Changing a minibinder against a bacterial PadR protein

The target is a bacterial protein containing a PadR transcription regulator N-terminal domain: MTLALRGPFEATLLATVAALGDGASGLDVRRVIAERTGRSYAVGGIYTGLQRLETKGFVVARTDEPRAIRGGRTRRLFSITAIGVRALDDFRHRATLSWSLPSSLTPDPA

The starting design is a 70-residue minibinder: SESAPEVFKRAQEYLEEKGIPLDSPEALLFLLAIMLAASDDDDDDDYDDESPPISPGDALEWLKRYLDKN

Here is the predicted structure of the unmutated complex.
Amino acid sequence: MTLALRGPFEATLLATVAALGDGASGLDVRRVIAERTGRSYAVGGIYTGLQRLETKGFVVARTDEPRAIRGGRTRRLFSITAIGVRALDDFRHRATLSWSLPSSLTPDPA
Amino acid sequence: SESAPEVFKRAQEYLEEKGIPLDSPEALLFLLAIMLAASDDDDDDDYDDESPPISPGDALEWLKRYLDKN
Repeated sequence: MTLALRGPFEATLLATVAALGDGASGLDVRRVIAERTGRSYAVGGIYTGLQRLETKGFVVARTDEPRAIRGGRTRRLFSITAIGVRALDDFRHRATLSWSLPSSLTPDPA
Repeated sequence: SESAPEVFKRAQEYLEEKGIPLDSPEALLFLLAIMLAASDDDDDDDYDDESPPISPGDALEWLKRYLDKN
């Protein structure tokens, strides 16, 4: 089993966690994606994807205590790991190479 | 409408024009929005998406509007 991002959605989650810095909730991730890209994902999908990234070691989660929040809800806060940074950079590099080539035929060396 | 690779290249040029490093997580987030818009996705990231369909050109315009405000 490779420790790699499966595709653009996992990469999007990880890039968003990295952009938010230390301690991003799933709701923060969802909000930033919507604000910056216009895409609105279901909250459950965001958390499922973040859990998959955590299982791969690309993020770590901690539970924030809800002392100042009415209702007493526990928040999971995610931070990118060094392994996650490398996975994201590898994905970026592959994506950049894949999309920098012309969409037409590759010129023959002559 | 422009092809997805053409839109992707224009997005990179716009990010560079705004001084955002292409190797930054912020730049990647915008570029991924274009990739997702172009994808008839067969990968394992098939999550419920509540957004209306977004073309690669729409994603580029969203990027421009966001960066122009900031």

The binder's second helix lies across target P8, T12, A15 and F91, while its first helix meets target W99. An acidic binder loop follows target R39 to A42, and the third helix rests against target E35 to G38.

The structures are modeled, so every effect on binding is a prediction, not a measurement. Each mutant is compared with the reference, the best design so far. Changes are always in the binder.

Problem: How do E50Q in the loop and Y66Q in helix 3 compare with the start?

Solution: The mutant ranks about the same and is not kept. Binder Q50 loses the salt bridge to target R30 but retains the backbone hydrogen bond with S40. Binder Q66 gives up the tyrosine's contacts with target E35 and R36. Neither original side chain appears essential.

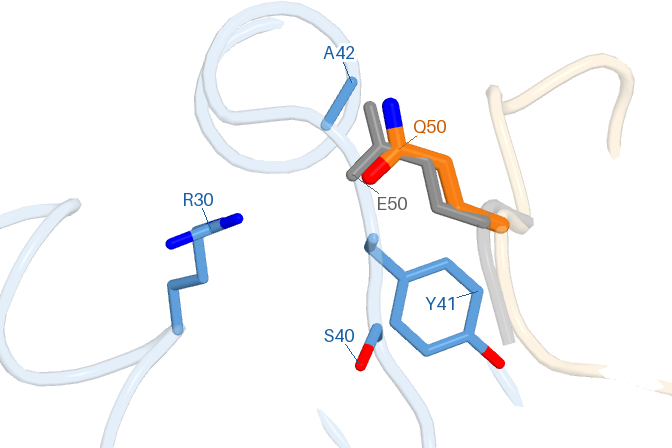
E50Q, with the old side chain gray, the new one orange, and target R30, S40 and A42 blue. Here and below, any dashes link polar atoms that lie close in one sampled model; the description keeps to bonds found in a majority of the models.

Problem: What follows from E26Y in helix 2 with E50R?

Solution: It ranks far worse, and the binder cannot be placed reliably. Binder E26 only grazed target R36. Since glutamine was tolerated at 50, repulsion between the new arginine and target R30 is likelier than the lost salt bridge to be responsible, though E26Y may contribute.

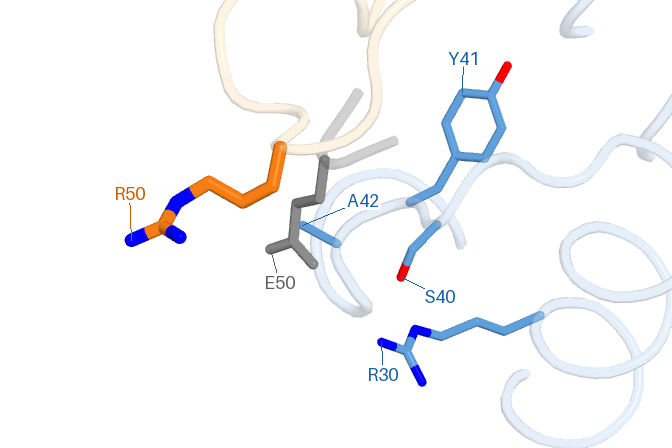
E50R with target R30, S40 and A42.

Problem: What do the loop changes D23I and Y47F do?

Solution: Predicted binding is essentially unchanged, and the reference stays. Binder I23 still touches target R92. Binder F47 keeps target F9 and trades G45 for Y41, suggesting that its hydroxyl is dispensable.

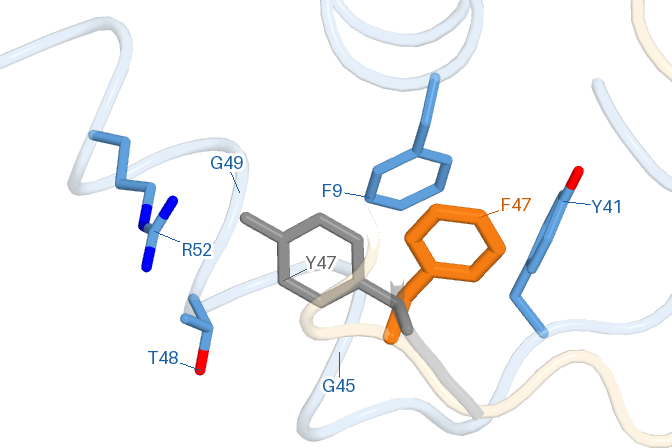
Y47F with target F9, Y41 and G45.

Problem: How does Q12N in helix 1 fare with D44Q in the loop?

Solution: The pair is expected to hurt. Binder residue 12 loses faint contacts with target T96 and S100, and residue 44 loses its salt bridge to target R6. Binder D45 takes over that bridge, however, so the contacts leave the decline unexplained.

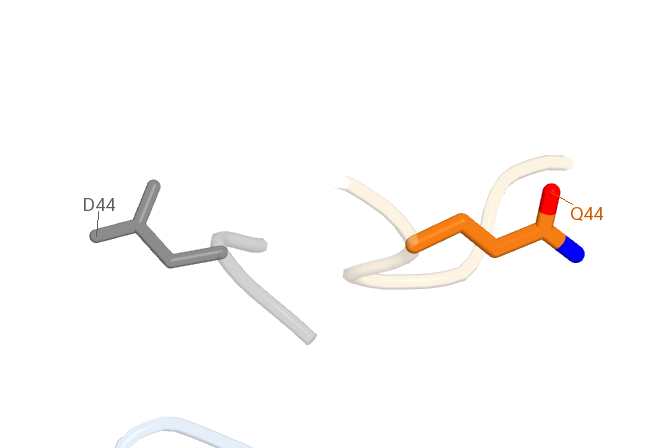
D44Q, with the old binder laid onto the new pose.

Problem: What about D23N with A38M in helix 2?

Solution: The calculation disfavors them. Uncharged binder N23 nearly loses target R92. Binder M38 meets target W99 as alanine did, but binder M35 loses that contact. Weaker charge attraction seems an incomplete explanation, since I23 was tolerated; crowding at W99 may matter.

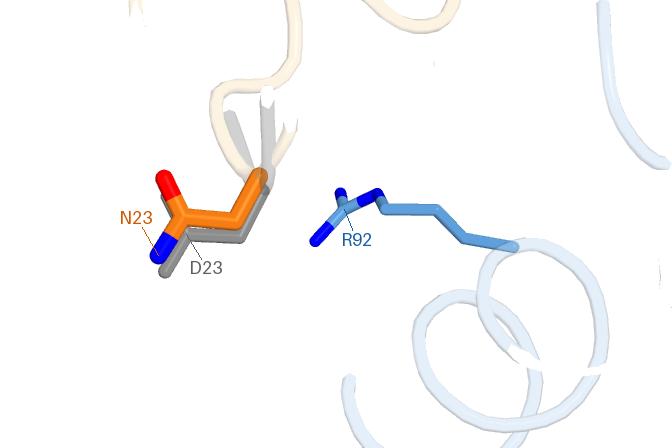
D23N with target R92.

Problem: How do L32E in helix 2 and D43A in the loop rank?

Solution: Far worse, with no dependable model of the complex. Binder L32 sat among target P8, A11, T12 and F91, whereas binder D43 hardly reached target R6. Burying a charge in that largely nonpolar pocket is the likelier cost.

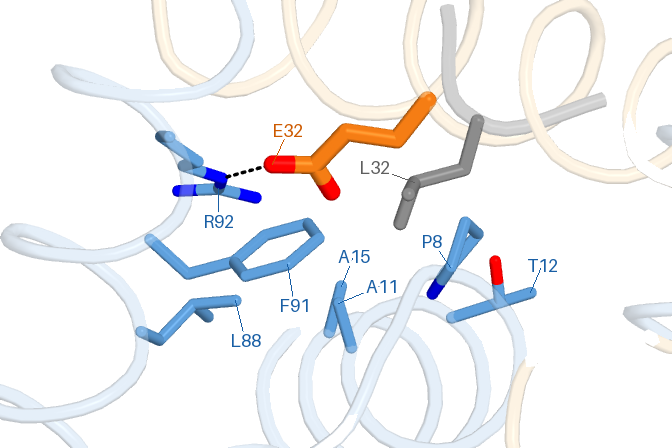
L32E with target P8, A11, T12 and F91.

Problem: What happens with L28Y and F30E, both in helix 2?

Solution: They are predicted to impair binding severely, leaving the binder's placement uncertain. Binder L28 fitted against target A15, L88 and R92, where tyrosine may be too large. Removing the binder's F30 ring from target R36 could also contribute.

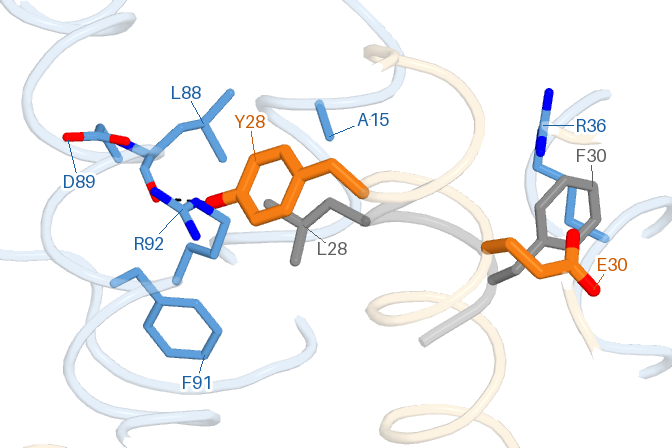
L28Y and F30E with target A15, R36, L88 and R92.

Problem: How does L32N fare with D49L in the loop?

Solution: This mutant ranks better and becomes the reference. Binder N32 replaces nonpolar packing with hydrogen bonds to target T12 and the P8 backbone, so a small neutral amide apparently suits the pocket. Binder L49 exchanges a salt bridge with target R39 for packing against it, and keeps Y41. Either change could supply the gain.

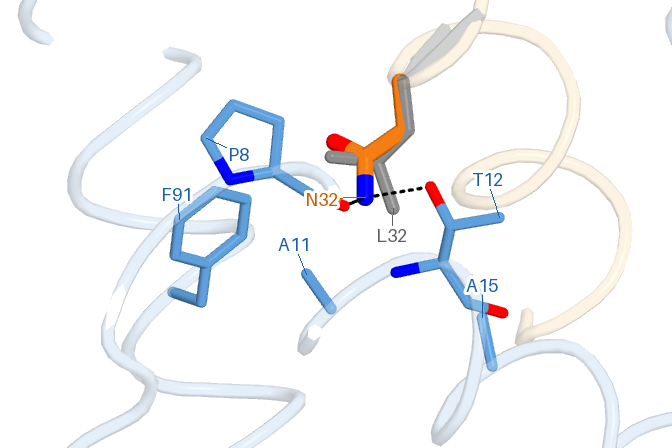
L32N with target P8, T12 and F91.

Problem: What is the effect of F8G in helix 1 and M35H in helix 2?

Solution: The mutant is inferior by the score. Both binder positions lose target W99, and H35 also leaves target F91 and A95 for P8. Uncovering this hydrophobic patch probably costs, and glycine may loosen the helix.

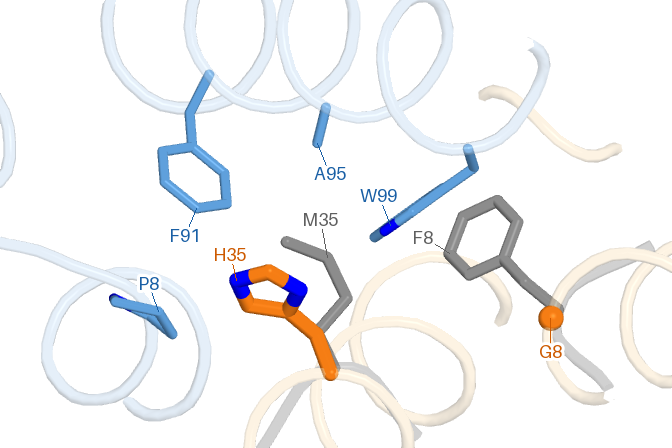
M35H and F8G with target P8, F91, A95 and W99.

Problem: What comes of L36M in helix 2 and A59Q in helix 3?

Solution: They are predicted to improve binding, and both carry forward. Flexible binder M36 keeps target P8 and reaches F9. Binder Q59 hydrogen-bonds to target R39 and the T37 backbone, where alanine made no lasting contact. These additions may outweigh the lost bond between binder N32 and target T12.

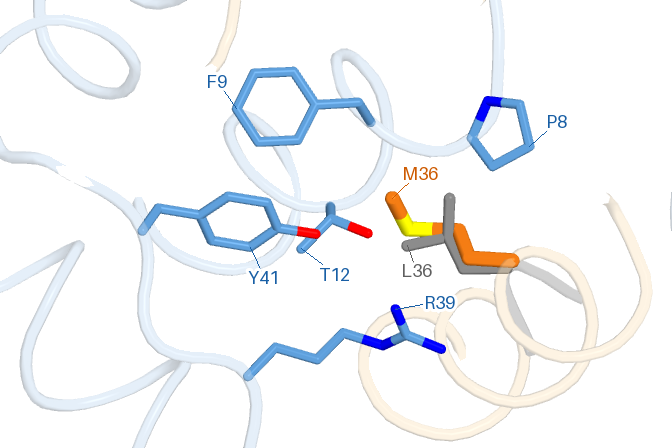
L36M with target P8, F9 and R39.

Problem: How do L29I in helix 2 and I54M in the loop compare?

Solution: The calculation favors this mutant, making it the reference. Binder residue 29 shifts from target T12, R36 and T37 to A15 and T16, while residue 54 stays against target G38. Binder N32 regains its bond to target T12, although binder Q59 loses its bond to target R39. Isoleucine's branching may seat the helix better, but its effect is not isolated.

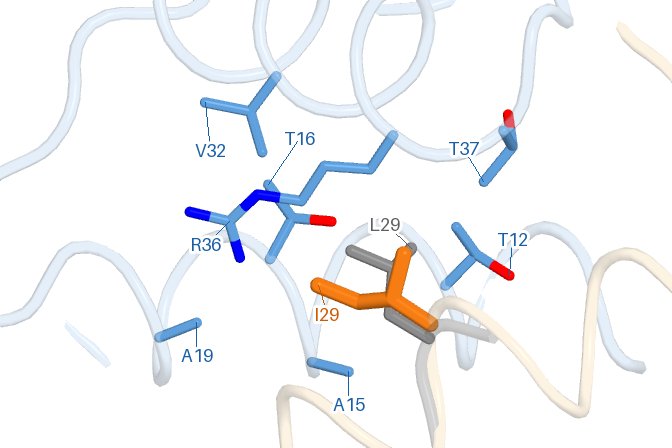
L29I with target T12, A15, T16 and R36.

Problem: What do F8V and Q59E do?

Solution: They rank far worse, and no trustworthy pose emerges. Valine may be too short to cover target W99 as binder F8 did. Glutamate cannot donate the hydrogen bond that binder Q59 gave the target's T37 backbone.

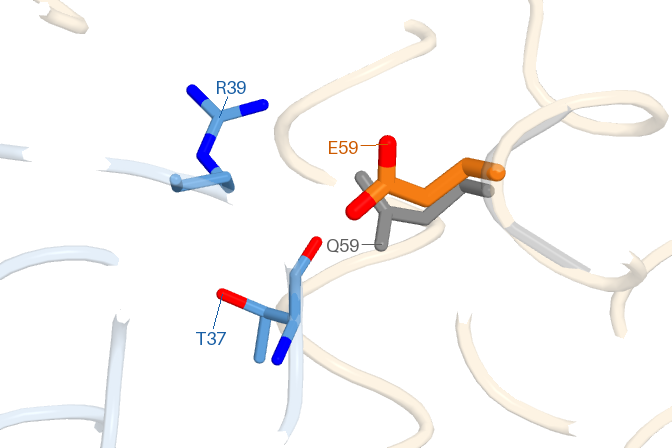
Q59E, laid onto the earlier design's pose, with target T37 and R39.

Problem: What about L49F and S51T in the loop?

Solution: These are expected to hurt. Binder F49 keeps target Y41 but loses R39. Binder T51 loses serine's hydrogen bond to target G38 and its backbone pairing with S40, though a side-chain bond to S40 remains. Extra bulk may disturb the fit between the loops.

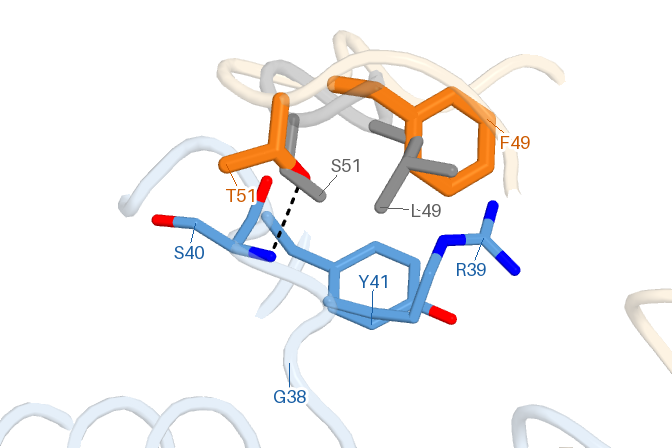
S51T and L49F with target G38, R39, S40 and Y41.

Problem: How do S51D and M54Q fare?

Solution: The mutant ranks worse. Binder D51 loses the hydrogen bonds to target G38 and S40, and binder Q54 leaves G38. As with threonine, the replacement seems to fit this backbone less well than serine does.

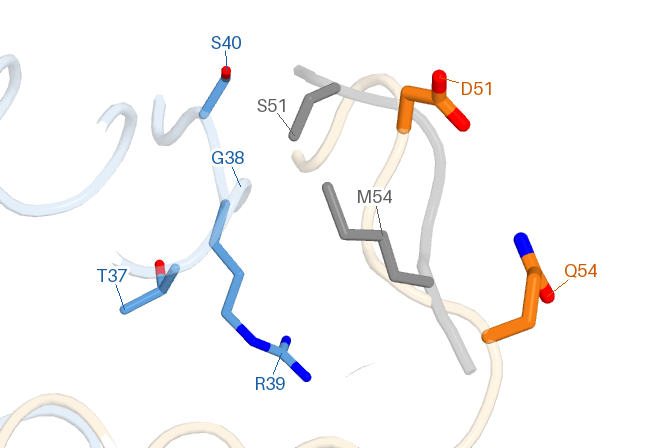
S51D and M54Q with target G38 and S40.

Problem: What follows from N32Q and Q59Y?

Solution: The result is greatly inferior by the score. Longer binder Q32 touches target A11 and F91 but loses the hydrogen bonds to P8 and T12. Binder Y59 rests on target T37 and bonds to R39, losing the T37 backbone bond. Precise amide placement may matter at either position.

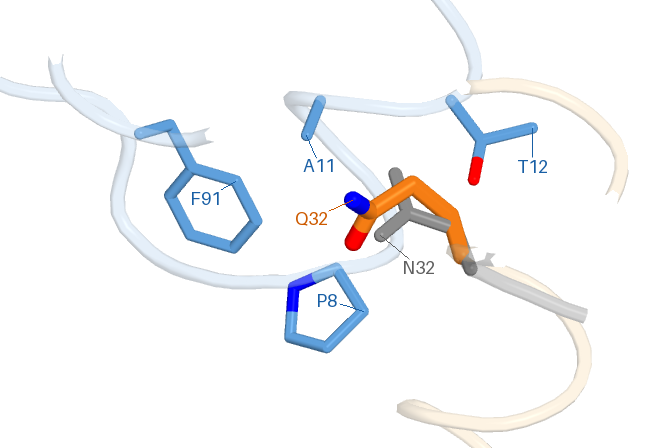
N32Q with target P8, A11, T12 and F91.

Problem: How do F30W and Y47L rank?

Solution: About level, so the reference stands. Binder W30 stays against target R36 and adds a hydrogen bond to its backbone, while binder L47 loses target F9, G45 and R52. Gain and loss may cancel, or both may be minor.

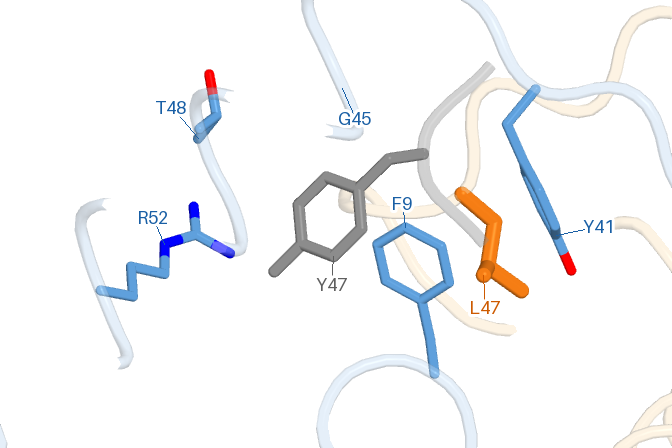
Y47L with target F9, G45 and R52.

The best design carries L29I, L32N, L36M, D49L, I54M and A59Q, and ranks far better than the start: SESAPEVFKRAQEYLEEKGIPLDSPEALIFLNAIMMAASDDDDDDDYDLESPPMSPGDQLEWLKRYLDKN

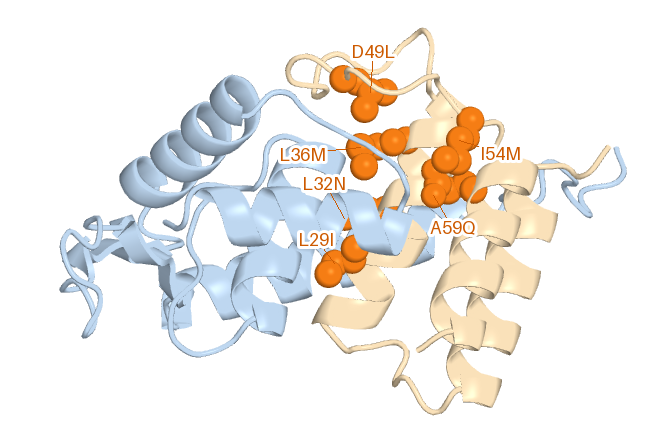
The final complex, with the target pale blue, the binder pale orange and the changed side chains as orange spheres.

Because changes came in pairs, preferences at single positions are inferences. The predictions favor large hydrophobic side chains, binder F8 and M35, over target W99, and aliphatic L28, I29 and M36 along the target helix bearing P8 and A15. Amid that packing they favor a short neutral amide, binder N32, bonded to target P8 and T12.

Along target T37 to Y41, they favor leucine at binder 49, methionine at 54, and partners for exposed backbone: serine at 51 and glutamine at 59. Binder positions 47 and 66 appear more forgiving, and the original loop salt bridges look dispensable.

The predictions argue against shrinking binder residue 8, enlarging 28, 38 or 51, placing histidine at 35 or a positive charge at 50, lengthening or charging the amide at 32, and giving up the backbone hydrogen bond from 59.